Side-chain swaps in a minibinder against a CAP domain protein

The target was a CAP domain-containing protein from Micromonosporaceae, or possibly a single domain of it. Its binding site spanned helices, strands and the adjoining loops, and mixed hydrophobic side chains with polar and charged ones.

Target sequence: MTENKALTAAARTHSAWMAQTGTFSHTGNAGSNFVARAKAAGYAKPSAENIAYGYRTADTVVQGWMNSTGHRTNILNCKSTTVGVGVVFSASGTPYYTQDFGF

Starting binder, 91 residues: SFHKNITSMLTELEEPELSRALLRFFKGIRAFFKGKYMLAHRIYKKKSPSSQKVVRKMLKFLSKEEKERMKKALKKKGLDDSFLDEDEDNQ

Predicted structure:
């Protein structure tokens, strides 16, 4: 599992959009999904996306994802070889997280 | 505006550290589940308190089914599996 800079850029852009708009959704700017955002950032084969908000530490956000069946499946999927993460704080100090995976 | 600017600067400095910590933690989980748990008995018994803390964190993510599979794999290879029982008090 290797960090991919394009996936990180896509993830950071989506976290920034969620933090700016207060919208917590996999649907982002201009109605985009994670596939469209990853491809726009230069990554051809995105596989999955996890999002969260409000957790103050890496330990707690990861615990939250691992306690959710769908998010846990995305983290443990061995077909995903790349990952990108983006964390952006809103104006009120709320952190928004996006984790994007790729084949 | 001055106060808001200082707050924004502090937030930006914290964001990179949080992203790095998240990637490190996530990579650790993937490595542990993929096979690093087979080396964890050595880490747990002979390594520093900080290395043992990492193993204990990984143990918290295991389901009963996953723990059972790991115990079976360790026994098949003749490796010590006692570190998997460290969290039994909470189950």
């Amino acid at each position: 599992m290797t960090e991919n800079k394009a996936l990180t850029a896509a993830a950071r852009t989506h976290s920034a959009w969620m933090a700016q708009t207060g919208t917590f959704s996999h649907t982002g700017n201009a109605g985009s999904n994670f596939v469209a955002r990853a491809k726009a950032a230069g990554y051809a084969k995105p596989s999955a996306e996890n999002i969260a908000y409000g957790y103050r530490t890496a330990d707690t956000v990861v615990q939250g994802w691992m306690n959710s069946t769908g998010h846990r499946t995305n983290i443990l999927n061995c077909k995903s070889t790349t990952v990108g993460v983006g964390v952006v704080f809103s104006a009120s100090g709320t952190p928004y997280y996006t984790q994007d995976f790729g084949f | 505006s001055f106060h808001k600017n200082i707050t924004s600067m502090l937030t930006e400095l914290e964001e990179p550290e949080l992203s790095r910590a998240l990637l490190r933690f996530f990579k650790g989980i993937r490595a542990f589940f993929k096979g690093k748990y087979m080396l964890a008995h050595r880490i747990y018994k002979k390594k520093s308190p900080s290395s043992q803390k990492v193993v204990r964190k990984m143990l918290k993510f295991l389901s009963k089914e996953e723990k059972e599979r790991m115990k079976k794999a360790l026994k098949k290879k003749g490796l010590d599996d006692s570190f998997l029982d460290e969290d039994e008090d909470n189950q």

The starting binder laid its first helix across the site, with further contacts from its third and fourth helices. Each mutant was made from the best design so far, called the baseline, and compared with it. All structures and binding outcomes described here were computed, and none was measured.

1. With proline in place of binder Ser63, predicted association with the target was favored over the baseline. The serine, in a loop, had only grazed target Arg72, and the proline made no lasting contact. Binder Ser51 gained a hydrogen bond to target Asp59, and binder Val54 met target Asp59 and Gln63. Binder Phe61 lost its contacts with target Val62 and Gln63 and its backbone hydrogen bond to Arg72. Proline restricts the backbone, so it may have acted by repositioning the third helix. The swap was kept.

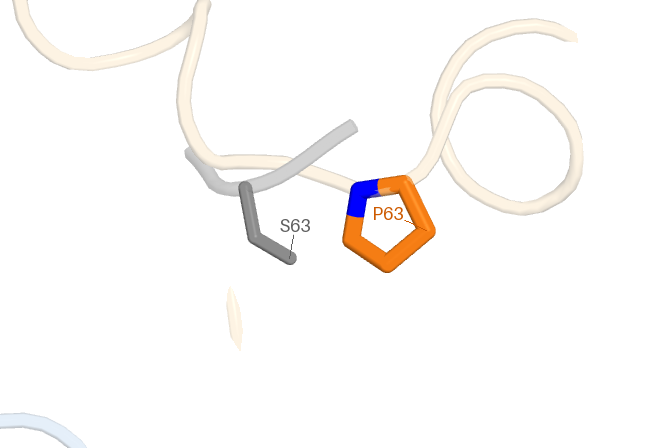
Proline in place of binder Ser63, with the old binder laid onto the new pose; close-ups show old side chains in gray, new ones in orange and target residues in blue, though none is near enough here. Dashes in these pictures mark polar contacts in a single prediction; some don't hold up in repeat predictions, and the text doesn't count them.

2. The binder was changed by leucine in place of Ile29, in the first helix, and modelled binding was enhanced. Isoleucine had brushed target Val62 and Met66, whereas leucine sat firmly against Met66. Leucine branches farther from the backbone, which probably suited both the helix and the reach to this methionine. Elsewhere, binder Ser19 gained a hydrogen bond to the backbone of target Val85, and binder Leu22 exchanged target Trp65 for Tyr97. This mutant became the baseline.

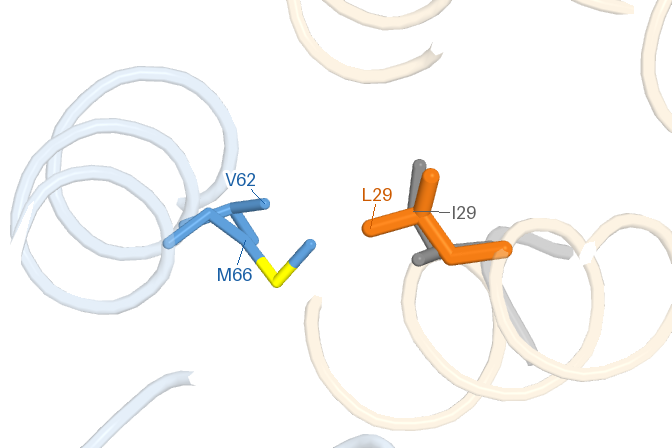
Leucine in place of binder Ile29, with target Val62 and Met66.

3. Compared with the baseline, the binder carrying leucine in place of Phe26, methionine in place of Leu29 and alanine in place of Phe33 showed a large loss of predicted affinity. In the baseline, Phe26 had lain against target Val62, Trp65, Ile75 and Gln99, Leu29 against target Met66, and Phe33 against target Leu76. The mutant could not be placed reliably on the target. Removing the rings probably left a hydrophobic surface poorly covered, though no single swap could be blamed.

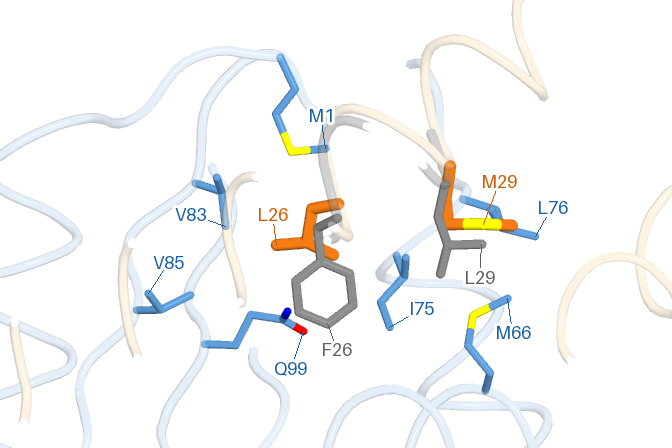
Leucine in place of binder Phe26 and methionine in place of Leu29, with target residues including Met66, Ile75 and Gln99.

4. For the binder carrying methionine in place of Phe25 and leucine in place of Phe61, computed association was strongly disfavored relative to the baseline. Phe25, in the first helix, had covered target Asp59 and Val62, and Phe61, in the third, target Met66 and Arg72. No dependable bound structure emerged, and the loss of either ring might have been responsible.

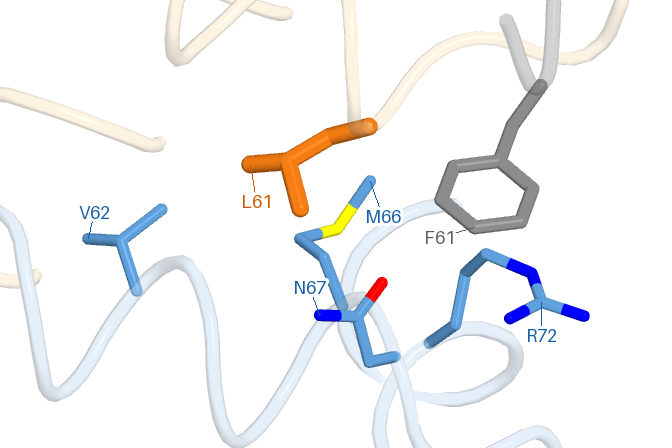
Leucine in place of binder Phe61, laid onto the earlier design's pose, with target Val62, Met66, Asn67 and Arg72.

5. The binder's first helix received methionine in place of Glu15, glycine in place of Leu23 and alanine in place of Leu29. Predicted binding was severely impaired. Glu15 had formed a salt bridge with target Arg12 and a hydrogen bond to the backbone of target Phe89. Leu23 had rested on target Glu3 and Val85, and Leu29 on target Met66. The new arrangement was uncertain, but the lost charge, the lost bulk and glycine's tendency to loosen helices were all plausible causes.

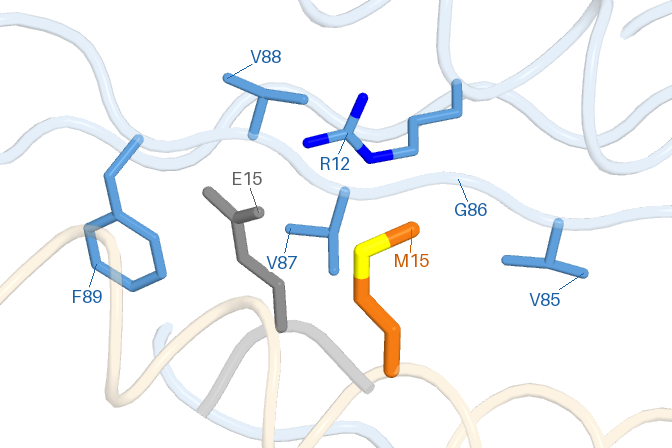
Methionine in place of binder Glu15, with target Arg12 and Val85 through Phe89.

6. Against the baseline, the binder carrying tyrosine in place of Leu22, tyrosine in place of Phe33 and valine in place of Lys34 showed a steep fall in expected affinity. Along the first helix, Leu22 had nestled among target Ala58, Val61, Val85 and Tyr97, Phe33 had covered target Leu76, and Lys34 had skimmed target Cys78. The mutant found no convincing position. Tyrosine may have been too large and polar for the space around Leu22, although that swap was not tested alone.

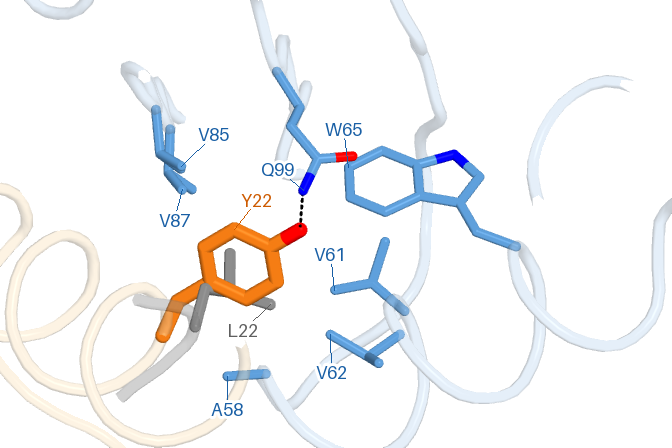
Tyrosine in place of binder Leu22, with target residues including Ala58, Val61, Trp65 and Val85.

7. For the binder carrying tyrosine in place of Asn5, phenylalanine in place of Lys27 and histidine in place of Val54, predicted association was favored over the baseline. Position 5 had no regular partner before or after. Neither had Lys27, but the new Phe27 reached from the first helix to target Met1, Thr2 and Val83, and neighboring binder Phe26 also gained Met1 and Val83. In the third helix, His54 stayed against target Asp59 and formed a hydrogen bond to target Gln63, which valine's side chain could not do. The wider hydrophobic patch and the new bond may both have helped, despite binder Ser19 losing its hydrogen bond. All three swaps were carried forward.

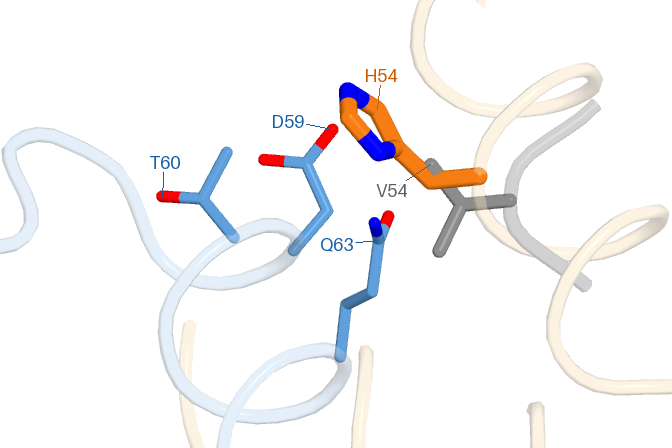
Histidine in place of binder Val54, with target Asp59, Thr60 and Gln63.

8. The binder was given glutamine in place of Phe61, and a large impairment of modelled binding followed. The ring had leaned on target Met66 and Arg72, and without it the complex was poorly defined. Aromatic faces pair well with methionine sulfur and with arginine's flat charged group, so a flexible polar amide was probably a poor substitute.

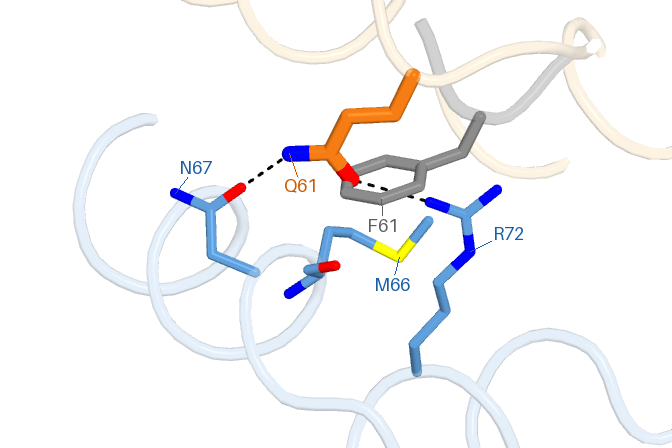
Glutamine in place of binder Phe61, with target Met66, Asn67 and Arg72.

9. In comparison to the baseline, the binder carrying isoleucine in place of Met58 showed essentially no change in predicted affinity. This third-helix position kept its contacts with target Gln63 and Met66 and added Val62. Other contacts formed nearby, while binder Thr11 lost target Phe89. Either hydrophobic side chain apparently served, and the baseline kept its methionine.

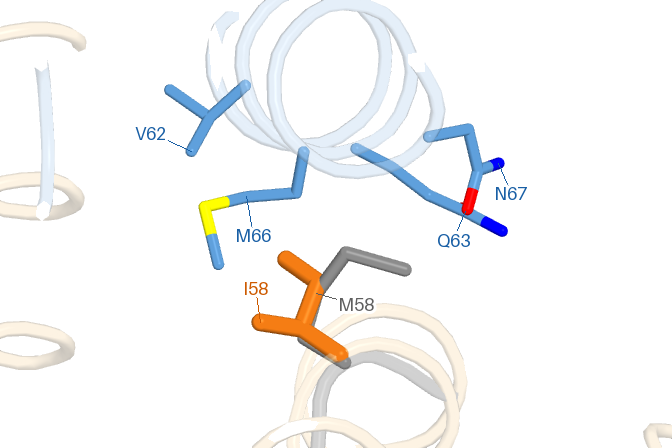
Isoleucine in place of binder Met58, with target Val62, Gln63, Met66 and Asn67.

10. With methionine in place of Leu18, lysine in place of Leu23 and glutamine in place of Phe26, the binder's computed association was heavily disfavored relative to the baseline. Leu18 had fitted among target Thr57, Ala58, Val87, Phe89 and Tyr97. Leu23 had met target Glu3 and Val85, and Phe26 target Met1, Ile75, Val83 and Phe101. No trustworthy complex was obtained. Burying charged and polar groups on this largely hydrophobic face of the first helix was likely costly.

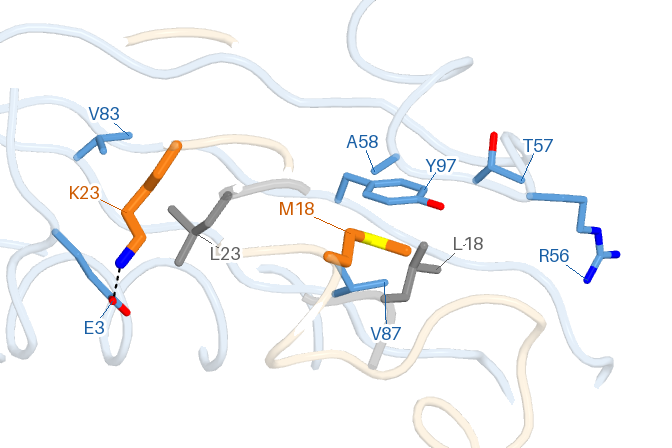
Methionine in place of binder Leu18 and lysine in place of Leu23, with target residues including Glu3, Thr57, Val87 and Tyr97.

11. The binder was changed by asparagine in place of Arg30, and predicted binding was greatly impaired. From the first helix, arginine had lain along target Met1 and made a hydrogen bond to the backbone of target Ile75. Asparagine scarcely reached Met1 and lost that bond. Although it can also donate hydrogen bonds, it was probably too short to do so here.

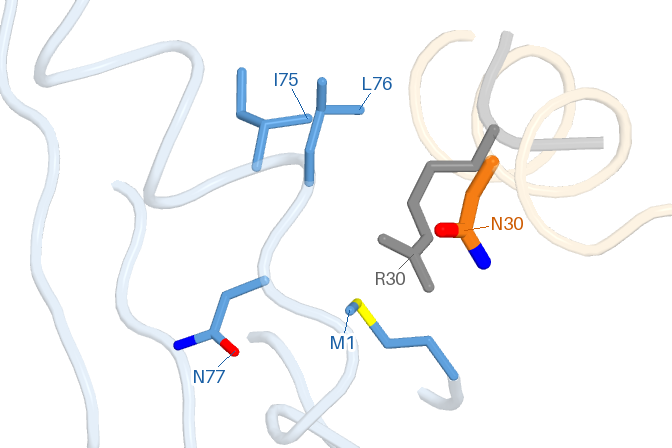
Asparagine in place of binder Arg30, with target Met1, Ile75, Leu76 and Asn77.

12. Relative to the baseline, the binder carrying valine in place of Ala21, lysine in place of Leu23 and valine in place of Phe27 showed a large drop in modelled affinity. Ala21 had made only glancing contact with target Ala58, whereas Leu23 and Phe27 had together covered target Met1, Thr2, Glu3, Val83 and Val85. The mutant's placement was unresolved. Reduced hydrophobic cover of these strands could explain the result, as could valine's modest helix propensity.

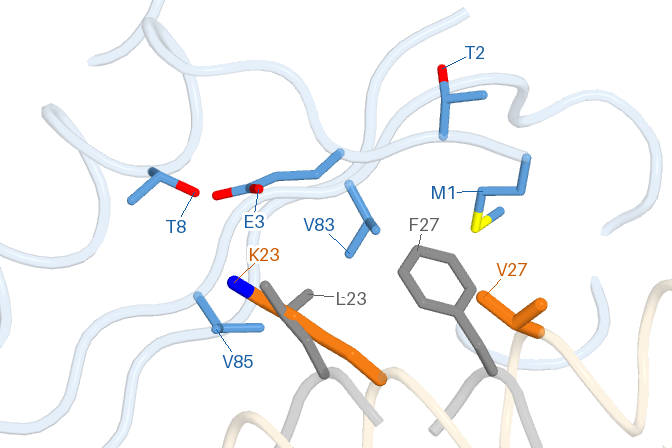
Valine in place of binder Phe27 and lysine in place of Leu23, laid onto the earlier design's pose, with target residues including Met1, Glu3, Val83 and Val85.

13. For the binder carrying only leucine in place of Phe61, expected association was strongly disfavored relative to the baseline. The ring's contacts with target Met66 and Arg72 gave way to a complex too uncertain to interpret. Hydrophobicity alone thus seemed insufficient here, and this swap could have accounted for the outcome of mutant 4.

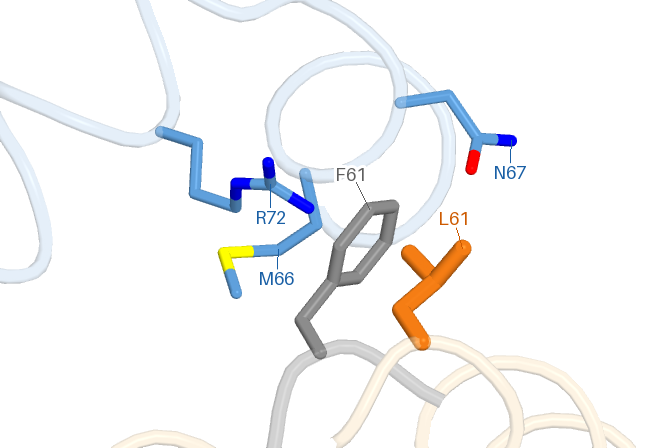
Leucine in place of binder Phe61, with target Met66, Asn67 and Arg72.

14. The binder received histidine in place of Phe61. What followed was a severe impairment of predicted binding, again without a reliable bound structure. Histidine is aromatic but smaller and more polar than phenylalanine. Together with the glutamine and leucine mutants, this suggested that target Met66 and Arg72 preferred a broad, nonpolar ring.

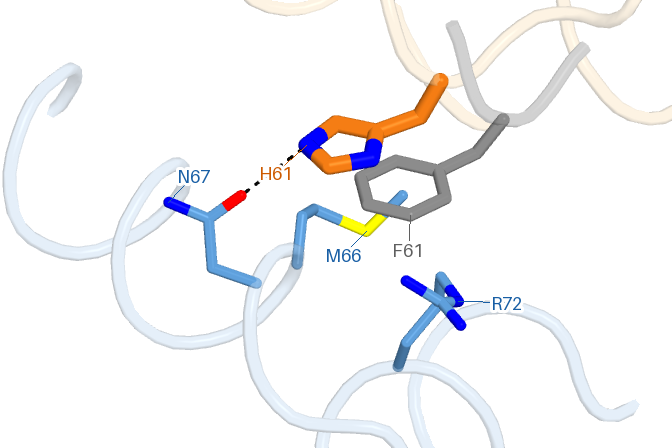
Histidine in place of binder Phe61, with target Met66, Asn67 and Arg72.

15. Compared with the baseline, the binder carrying glutamine in place of Thr7 and methionine in place of Phe25 showed a gain in predicted affinity. Early in the first helix, Thr7 had lightly touched target Ser92 and Gly93, whereas the longer glutamine made a hydrogen bond to the backbone of target Phe89. Met25 preserved the contacts with target Asp59 and Val62, so a ring appeared unnecessary there. Binder Leu10 took over from Thr11 against target Phe89, and binder Met58 gained target Val62. Neither swap could be credited alone, and both were kept.

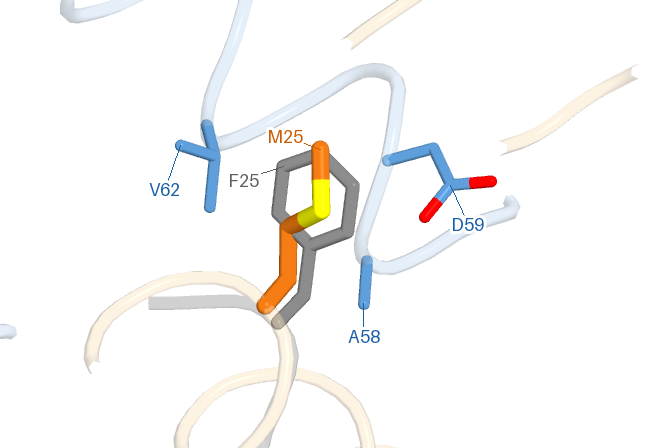
Methionine in place of binder Phe25, with target Ala58, Asp59 and Val62.

16. With alanine in place of binder Phe26, modelled association was far less favorable than for the baseline. The ring had sat among target Met1, Ile75, Val83 and Phe101, and the mutant settled into no clear position. A methyl group presumably could not fill this hydrophobic pocket. The result also fitted mutants 3 and 10, which had replaced the same ring.

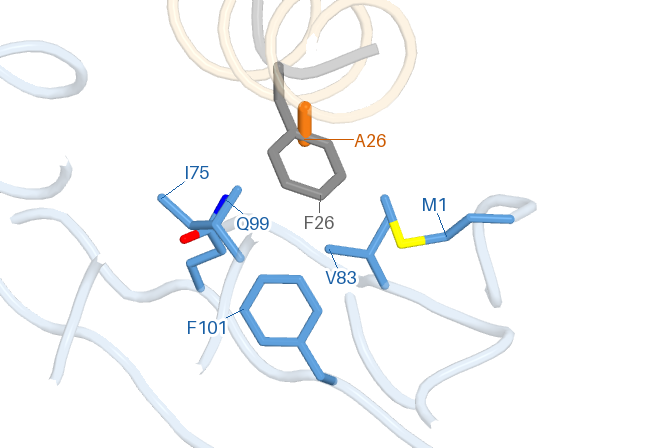
Alanine in place of binder Phe26, with target Met1, Ile75, Val83, Gln99 and Phe101.

The best design overall was mutant 15, which had accumulated Tyr5, Gln7, Met25, Phe27, Leu29, His54 and Pro63. It was predicted to bind far better than the starting binder, and its interface was modelled with confidence.

Final binder sequence: SFHKYIQSMLTELEEPELSRALLRMFFGLRAFFKGKYMLAHRIYKKKSPSSQKHVRKMLKFLPKEEKERMKKALKKKGLDDSFLDEDEDNQ

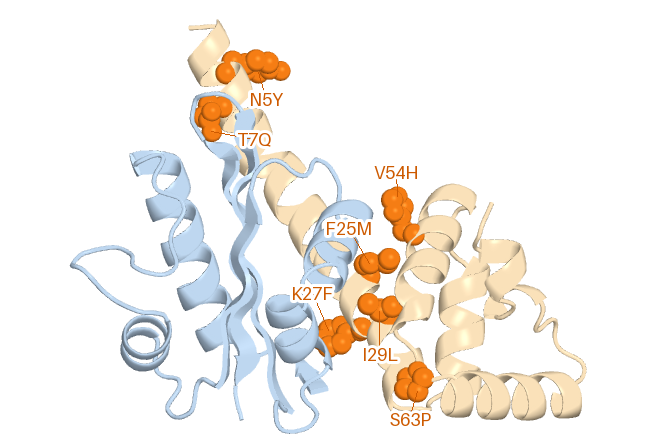
The whole final complex, with the target in pale blue, the binder in pale orange and side chains that differ from the start as orange spheres.

The predictions favored a binder whose first helix presented a long hydrophobic face, made of Leu18, Leu22, Leu23, Phe26, Phe27, Leu29 and Phe33. Single swaps gave the clearest preferences: a large hydrophobic side chain at binder position 26, a nonpolar aromatic ring at 61, a long hydrogen-bond donor at 30, leucine over isoleucine at 29, and proline over serine at 63. Positions 25 and 58 each accepted another hydrophobic side chain.

Polar contacts flanked this face, with binder Glu15 paired to target Arg12, binder Gln7 to the backbone of target Phe89, and binder His54 to target Gln63. Support for these, and for much of the hydrophobic face, came only from combined swaps. The predictions argued against replacing binder Phe26 or Phe61, against shortening Arg30 and, less specifically, against placing very small or polar residues along the hydrophobic face.